# Design review: a nanobody against bacterial ribosomal protein uL18

The surface at issue is a mixed patch on the large ribosomal subunit protein uL18 from Bacteria. Strands supply most of it, and nearby loops and the end of a helix supply the rest. Greasy and aromatic side chains sit there among positively charged and small polar ones. The binder is a nanobody, a single antibody domain that meets its target mainly through three loops, CDR1, CDR2 and CDR3.

Structures and outcomes here are all computed, and no experiment has yet checked any of them.

Target sequence: MVTKEQRRQKIKARVRGKISGTQEKPRLTVFRSNKQIYAQLIDDIAGRTLASASSLKLEMTGSKKEIAAKVGDEIAKAATEAGISTVVFDRNGYLFHGRIKELADAARKGGLKF
Starting binder sequence: QVQLVETGGGLVQPGGSLRLSCTASGFTFPILAMTWYRQAPGKQRELVAVIFVLEGSTNYTDSVRGRFTISRDNTKNMVYLQMNSLKPEDTAVYYCNVFPVASWGQGTQVTVSS

Co-folded model of the target and the binder:
């Protein structure tokens, strides 16, 4: 049986320290390797992915920044088709520059607000 | 339906080691990346490590580089996190995740304390 204090601590942890996506405002999370960049829209409440995009299927023409922008365009298109306009951006500790910034800027141009 | 089960957490003294395991099941698509995240009480969830399946490359957040190693078993959709030289600040619930479809398991508690 959970004590009153344990219950309060659980509630505070859920509110304070969580980047969390919902169906209406999903979490746009990004991660990258030296060669590829990946993006997902996640509903953390339901525990499922609403859309994803990666550079894995794209031709390797253009700079890594240009490829990141294409992934940003693709995730924004998928979001718009699903009726999603606002997201919470989760850069996973990457600095906001380079390929991460290019993806984010393209997603914004594609209609995502964050 | 994708299911992720994390195991291997526990109580350990500073300087000790733990090996976390994650089994991914219930998917009909190739897994392209596998990740470990952690969340300490009152803090934001942070990406710890990623392994990119096709490229075979890995990446780590700076605070664990050189101490943690992510690996996978090619034959068993399993991902591992070998944690060496553990510090009290590594105390958190650790979660694995996969790309392109994200889901959250229950996580596994790691506590580093004297």

Residue numbers simply count along each chain and follow no antibody numbering scheme. On the target, the patch includes Phe31, Arg32, Tyr38, Ala39, Gln40 and Ile42, then Gly47 to Thr49 and Ser52 to Ser54. Lys18, Ile19, Ser33 to Gln36, Leu56, Asn92 and Tyr94 lie in the loops around them. The starting binder has no reliably modelled position on this surface, so its contacts cannot be listed. Each variant below is compared with the reference, meaning the best design so far.

## Glu55Asp/Phe99Val/Ala102Ser

The Glu55Asp/Phe99Val/Ala102Ser variant looks like a worse binder than the reference, by prediction. Glu55 is in CDR2, while Phe99 and Ala102 are in CDR3. Neither design has a dependable pose, so no contact explains the result. The loss of the aromatic ring at 99 may contribute, but the three mutations are not separated. The starting design remains the reference.

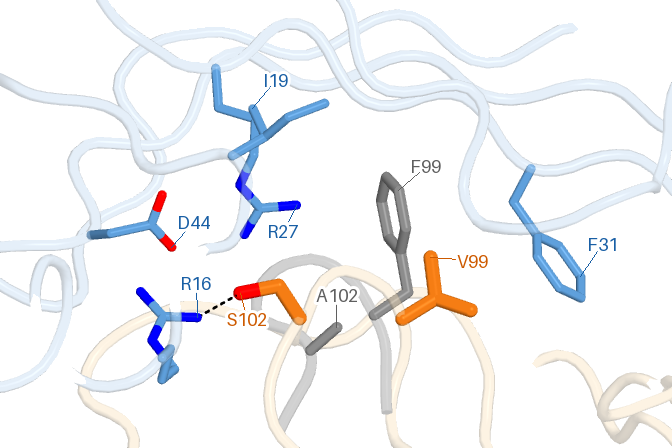
Close-up of Phe99Val and Ala102Ser, with the old side chains gray, the new ones orange and target residues Arg16, Ile19, Arg27, Phe31 and Asp44 blue; the old binder is laid onto the new pose. Throughout, dashed lines are the polar contacts of just the one model drawn; the text goes by what most predictions agree on, which may be fewer bonds.

## Val101Ser

So, the Val101Ser variant versus the reference: the two are predicted to bind about equally well. This CDR3 mutation replaces a greasy side chain with a small polar one. The model places neither version with confidence, so the contacts cannot say why the swap matters so little. The reference does not change.

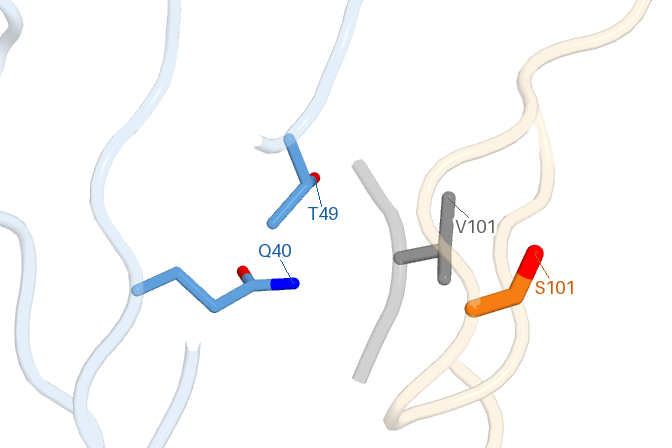
Close-up of Val101Ser with target residues Gln40 and Thr49.

## Leu54Ile/Pro100Tyr/Ala102Leu

Leu54Ile/Pro100Tyr/Ala102Leu weakens predicted binding. Position 54 is in CDR2, and the other two are in CDR3. Leu54Ile is a mild change of shape, whereas both CDR3 mutations add bulk, which may be harder to fit. With no trustworthy pose before or after, that is only an inference, and the starting design stays in place.

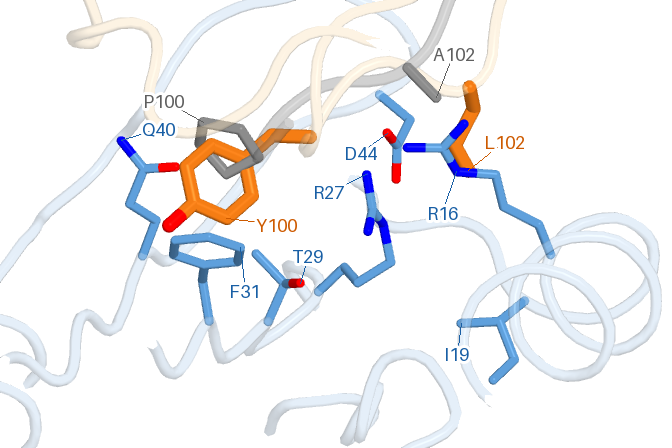
Close-up of Pro100Tyr and Ala102Leu with target residues Arg16, Ile19, Arg27, Thr29, Phe31, Gln40 and Asp44; the old binder is laid onto the new pose.

## Leu32Phe/Phe99Met/Val101Ser

The Leu32Phe/Phe99Met/Val101Ser variant looks like a worse binder than the reference in the model. It changes CDR1 at 32 and CDR3 at 99 and 101. Val101Ser alone makes little predicted difference, so one or both of the other mutations may matter more. Phe99Met, for instance, removes an aromatic ring. Again no contacts are available to test this, and the reference is unchanged.

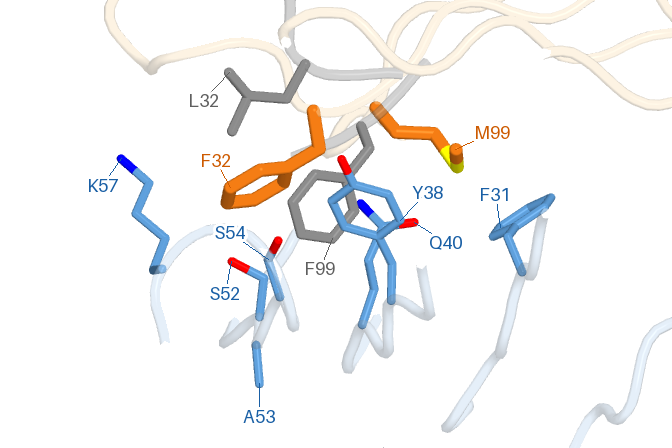
Close-up of Leu32Phe and Phe99Met with target residues Phe31, Tyr38, Gln40, Ser52, Ala53, Ser54 and Lys57.

## Ala33Pro

So, the Ala33Pro variant versus the reference: the variant is predicted to bind tighter. Position 33 is in CDR1. The starting design gives no clear contacts for Ala33, but Pro33 rests against the target's Phe31 and Tyr38. Proline offers more nonpolar surface than alanine, which plausibly suits these two aromatic residues. Ala33Pro is carried forward into the new reference.

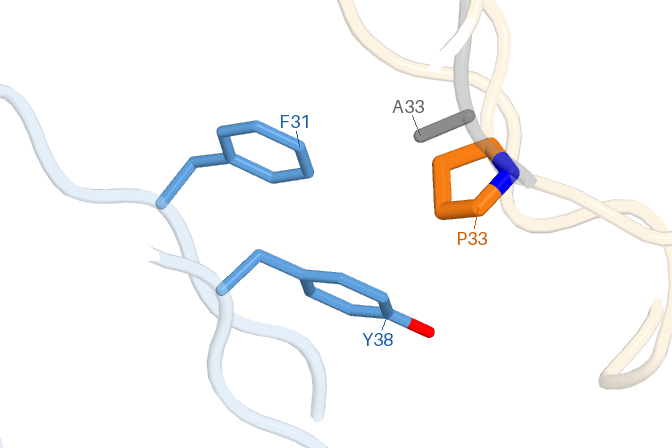
Close-up of Ala33Pro with target residues Phe31 and Tyr38.

## Pro33Leu/Phe52Arg/Glu55Phe

Pro33Leu/Phe52Arg/Glu55Phe greatly weakens predicted binding. In the reference, Pro33 touches the target's Phe31 and Tyr38, and Phe52 in CDR2 lies against Phe31, Arg32, Ser33 and Tyr38. Glu55 hydrogen-bonds to Ser33 and sits against Lys35. The variant has no reliable pose. Arg52 would bring positive charge toward Arg32, and Phe55 gives up the negative charge near Lys35, so charge is a likely factor. The share of each mutation is unknown, and the Pro33 design remains the reference.

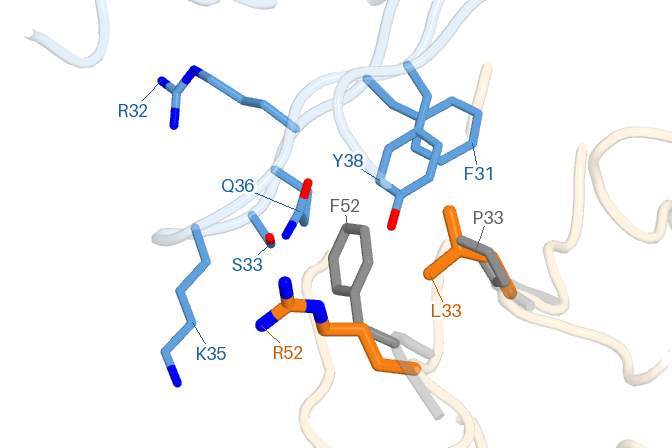
Close-up of Pro33Leu and Phe52Arg with target residues Phe31, Arg32, Ser33, Lys35, Gln36 and Tyr38; the variant is laid onto the earlier design's pose.

## Thr35Asn/Val50Ile/Glu55Arg

The Thr35Asn/Val50Ile/Glu55Arg variant looks like a much worse binder than the reference, according to the predictions. Thr35 in CDR1 and Val50 in CDR2 both pack against the target's Phe31 in the reference, while Glu55 bonds to Ser33 and contacts Lys35. None of these contacts can be confirmed in the variant, whose pose is unreliable. Arg55 would put like charge near Lys35, a plausible cause, though the other two mutations are not excluded. The reference stays as it is.

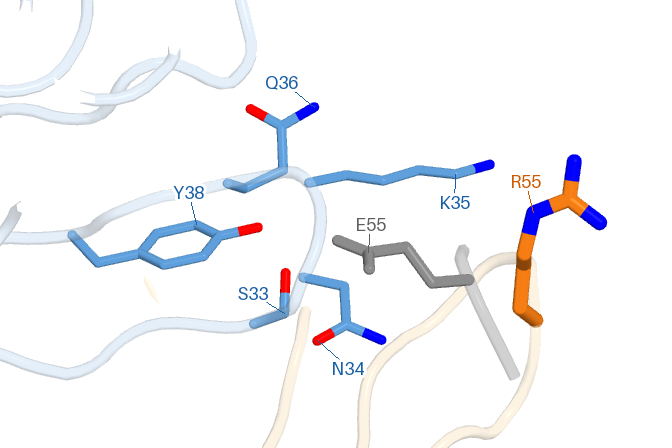
Close-up of Glu55Arg with target residues Ser33, Asn34, Lys35, Gln36 and Tyr38; the variant is laid onto the earlier design's pose.

## Leu32Pro/Leu54Glu/Pro100Gly

So, the Leu32Pro/Leu54Glu/Pro100Gly variant versus the reference: the variant is predicted to bind tighter. Position 32 keeps only a slight contact with the target's Leu56. Glu54 in CDR2 gains a firmer one with the same residue, and Gly100 in CDR3 adds a faint touch on Gln40 to the one on Ser52. Elsewhere on the binder, Pro30 now meets Leu56 and Lys57, and Phe99 reaches Ala39, while Leu47 leaves Phe31 and Asn92. The contacts do not show which mutation helps. All three join the reference.

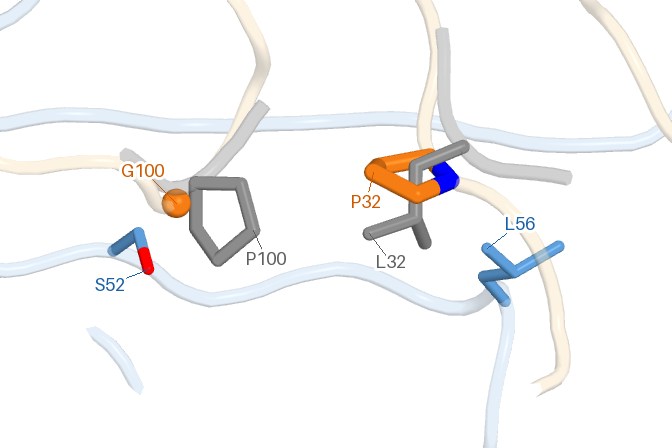
Close-up of Leu32Pro and Pro100Gly with target residues Ser52 and Leu56.

## Pro32Leu/Thr35Tyr/Gly100Pro

Pro32Leu/Thr35Tyr/Gly100Pro weakens predicted binding. Tyr35 actually gains contacts, packing against the target's Phe31 and hydrogen-bonding to Gln40, where Thr35 only grazes Phe31. The pose shifts, however. The binder's Pro33 moves from Phe31 to Leu56, and Pro30 loses Leu56 and Lys57. The larger Tyr35 may help cause this shift, but two other positions change with it. The reference keeps Pro32, Thr35 and Gly100.

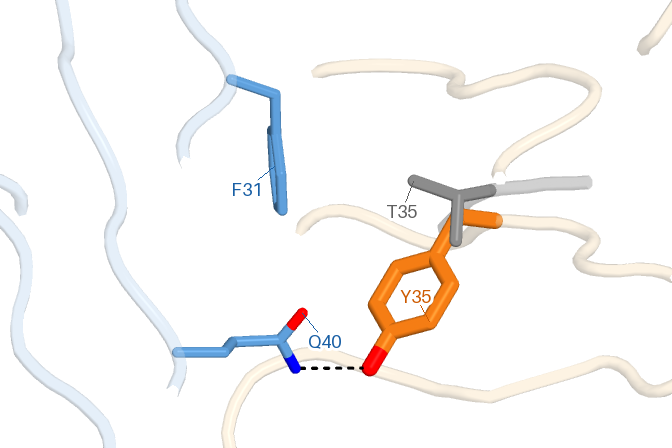
Close-up of Thr35Tyr with target residues Phe31 and Gln40.

## Pro33Ile/Phe99Trp/Gly100Pro

The Pro33Ile/Phe99Trp/Gly100Pro variant looks like a better binder than the reference in the predictions. Ile33 keeps the contacts with the target's Phe31 and Tyr38. Trp99 stays on Phe31, Tyr38, Ser52 and Ala53 but gives up Ala39, Gln40 and Ser54. The backbone of Pro100 now hydrogen-bonds to Gln40 and Thr49, whereas Gly100 only brushes Gln40 and Ser52. The pose shifts, bringing the binder's Pro32 onto Tyr38 and more firmly onto Leu56, and Gln44 onto Lys18. Pro30 loses Leu56 and Lys57, and Ala102 loses a backbone bond to Thr49. The new backbone bonds may help, though the mutations are not isolated. All three are carried forward.

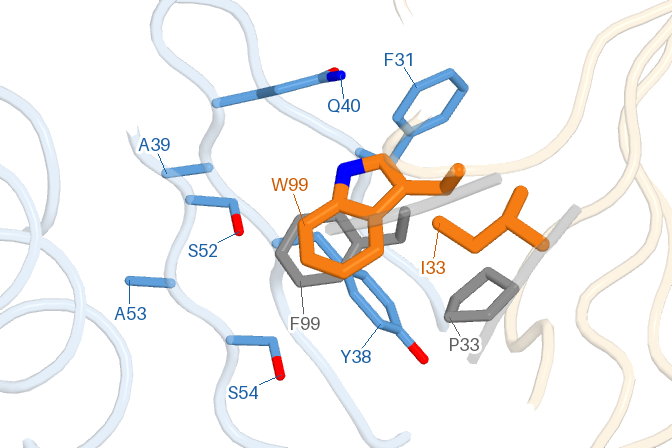
Close-up of Pro33Ile and Phe99Trp with target residues Phe31, Tyr38, Ala39, Gln40, Ser52, Ala53 and Ser54.

## Thr35Tyr

So, the Thr35Tyr variant versus the reference: the variant is predicted to bind weaker. Both residues pack against the target's Phe31. With Tyr35, the binder's Trp99 gains a bond to the backbone of Ala39 and Leu47 gains Asn92, but Pro32 loses Tyr38 and Ala102 loses Arg48 and Thr49. The binder's Arg45 also comes close to the target's Arg27, where like charges should repel. That may be part of the cost. Thr35 stays in the reference.

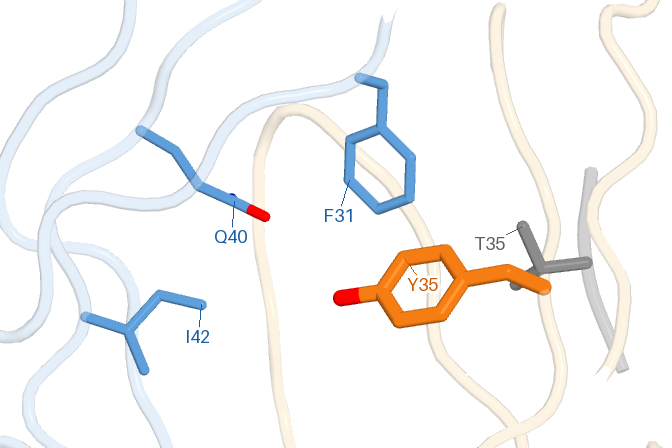
Close-up of Thr35Tyr with target residues Phe31, Gln40 and Ile42.

## Phe52Leu

Phe52Leu greatly weakens predicted binding. In the reference, Phe52 packs against the target's Arg32, Ser33 and Tyr38 from CDR2. Leu52 is also nonpolar, yet the variant has no dependable pose. As this is the only mutation, the loss traces to this position. The likely reason is that leucine lacks the broad aromatic face that phenylalanine offers to Arg32 and Tyr38. Phe52 is retained.

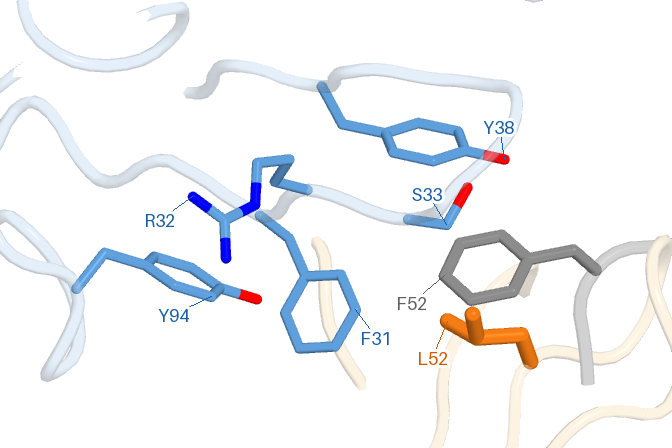
Close-up of Phe52Leu with target residues Phe31, Arg32, Ser33, Tyr38 and Tyr94.

## Phe52Tyr/Glu54Asp/Ser103Ala

The Phe52Tyr/Glu54Asp/Ser103Ala variant looks like a much worse binder than the reference, as modelled. Tyr52 keeps the packing of Phe52 and adds hydrogen bonds to the target's Tyr94 and the backbone of Arg32. Asp54 packs against Gln36 rather than grazing Leu56. In CDR3, Ser103 shares a backbone-to-backbone bond with Gly47, but Ala103 makes only slight contact there. As the pose shifts, the binder's Leu47 leaves Phe31, and Glu55 loses its bonds to Ser33 and the backbone of Lys35. Losing those polar links may outweigh what Tyr52 gains, but no single mutation can be blamed. The reference is unchanged.

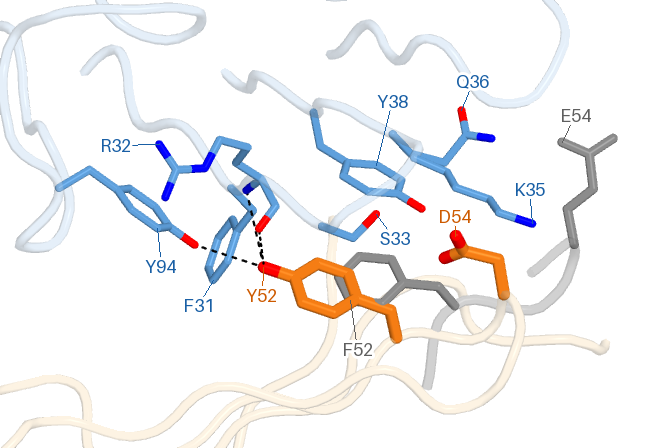
Close-up of Phe52Tyr and Glu54Asp with target residues Phe31, Arg32, Ser33, Lys35, Gln36, Tyr38 and Tyr94.

## Ile33Phe

So, the Ile33Phe variant versus the reference: the variant is predicted to bind weaker. Phe33 packs against the same two target residues as Ile33, Phe31 and Tyr38. The recorded difference is nearby, where the binder's Val50 no longer reaches Phe31. The larger ring may crowd out that neighbor. Ile33 remains in the reference.

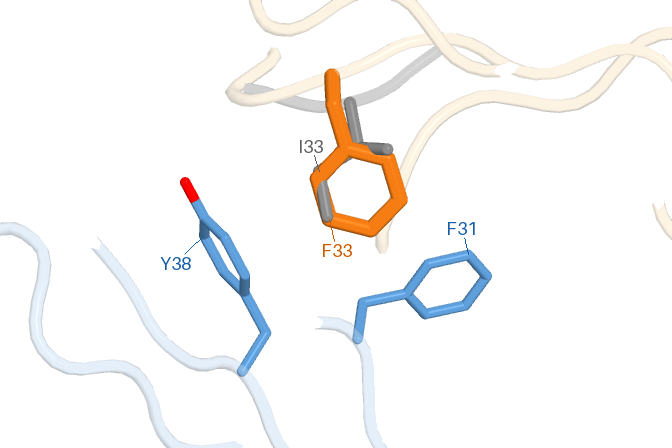
Close-up of Ile33Phe with target residues Phe31 and Tyr38.

## Ile33Trp/Trp99Phe/Ser103Ala

Ile33Trp/Trp99Phe/Ser103Ala greatly weakens predicted binding. The reference has Ile33 on the target's Phe31 and Tyr38, Trp99 on those two plus Ser52 and Ala53, and Ser103 in its backbone bond with Gly47. The variant has no pose firm enough to show what survives. Trp33 is far bulkier than Ile33 and may not fit, but the combined change leaves this open. The reference stands.

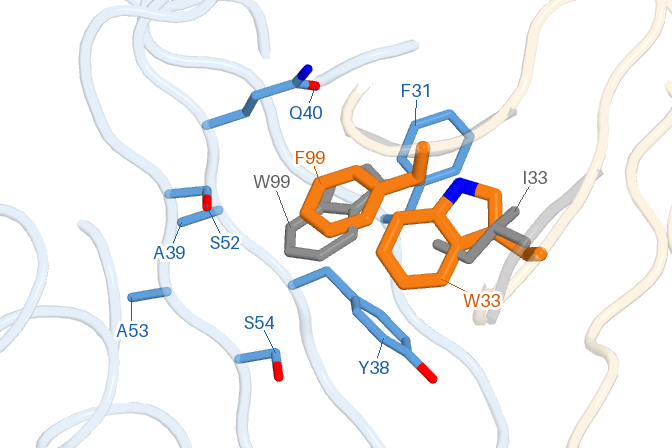
Close-up of Ile33Trp and Trp99Phe with target residues Phe31, Tyr38, Ala39, Gln40, Ser52, Ala53 and Ser54; the variant is laid onto the earlier design's pose.

## Phe29Ser/Ile33Pro/Trp99Phe

The Phe29Ser/Ile33Pro/Trp99Phe variant looks like a worse binder than the reference, by computation. Position 29 in CDR1 has no steady target contact in either design. Pro33 keeps the target's Phe31 and Tyr38, and Phe99 even adds Ala39, Gln40 and Ser54. The pose shifts so that the binder's Pro30 gains Leu56 and Lys57 and Tyr37 bonds to Gln40, while Pro32 loses Tyr38 and Leu56 and Thr35 loses Phe31. These mixed changes do not clearly explain the result. None of the three mutations is kept.

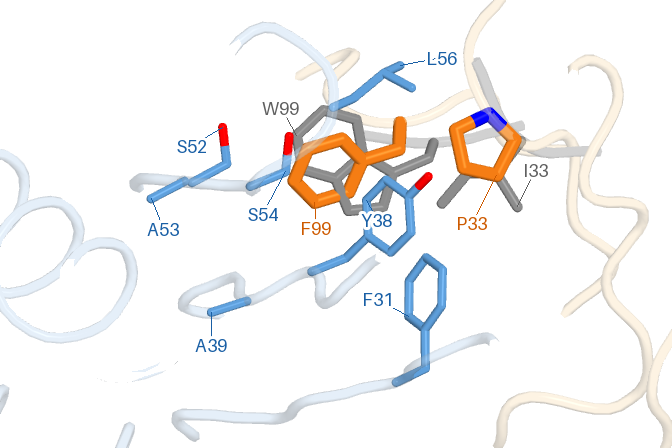
Close-up of Ile33Pro and Trp99Phe with target residues Phe31, Tyr38, Ala39, Ser52, Ala53, Ser54 and Leu56.

## Ile33Val

So, the Ile33Val variant versus the reference: the variant is predicted to bind much weaker. Val33 still packs against the target's Phe31 and Tyr38, but it is slightly smaller and may fill the space less well. The pose shifts, and the binder loses Pro32 on Tyr38, Thr35 on Phe31 and Gln44 on Lys18. It gains a Tyr37 bond to Gln40, an Arg45 backbone bond to Arg27 and contact between Trp99 and Ser54. The contacts alone do not account for so large a drop. Ile33 stays.

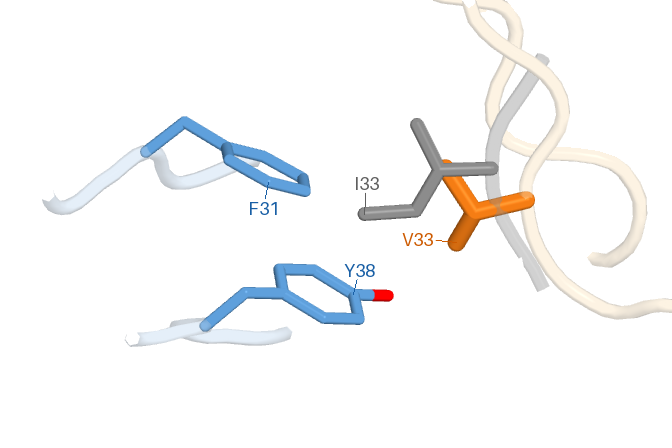
Close-up of Ile33Val with target residues Phe31 and Tyr38.

## The best design overall

The best design is the variant that introduces Pro33Ile/Phe99Trp/Gly100Pro. Relative to the start, it carries Leu32Pro, Ala33Ile, Leu54Glu and Phe99Trp; position 100 is proline again. It is predicted to bind far better than the start, and its modelled interface is moderately confident.

Final binder sequence: QVQLVETGGGLVQPGGSLRLSCTASGFTFPIPIMTWYRQAPGKQRELVAVIFVEEGSTNYTDSVRGRFTISRDNTKNMVYLQMNSLKPEDTAVYYCNVWPVASWGQGTQVTVSS

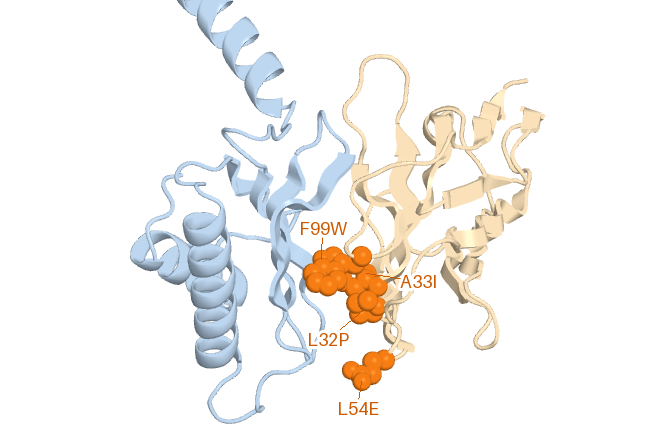
The whole final complex, with the target pale blue, the binder pale orange and the side chains that differ from the start shown as orange spheres.

## What this target wants from a binder

The predictions favor a nonpolar core around the target's Phe31 and Tyr38. At binder position 33, isoleucine fares best. Phenylalanine and valine each lose ground as single mutations, although both keep the same two partners, so fit matters as well as greasiness. Proline improves on alanine there, but is less clearly judged against isoleucine. Position 52 favors phenylalanine: leucine alone is very costly, while arginine and tyrosine fail only in combinations. Position 35 favors small threonine, since tyrosine is worse alone and in company.

At 99, a large aromatic residue is the safest choice. Tryptophan is in the best design, but its advantage over phenylalanine is never isolated. At 55, glutamate suits Ser33 and Lys35. Every replacement there comes in a losing combination, so avoiding positive charge is sensible but unproven advice. Pro32, Glu54 and Pro100 belong to the best design without individual credit, and Ser103 is best left alone because its backbone bond to Gly47 is absent or unconfirmed in both losing combinations that change it.

The broader caution is that an added contact is not necessarily a gain. Several variants pick up hydrogen bonds or packing and still rank lower, often when the pose shifts and contacts elsewhere disappear.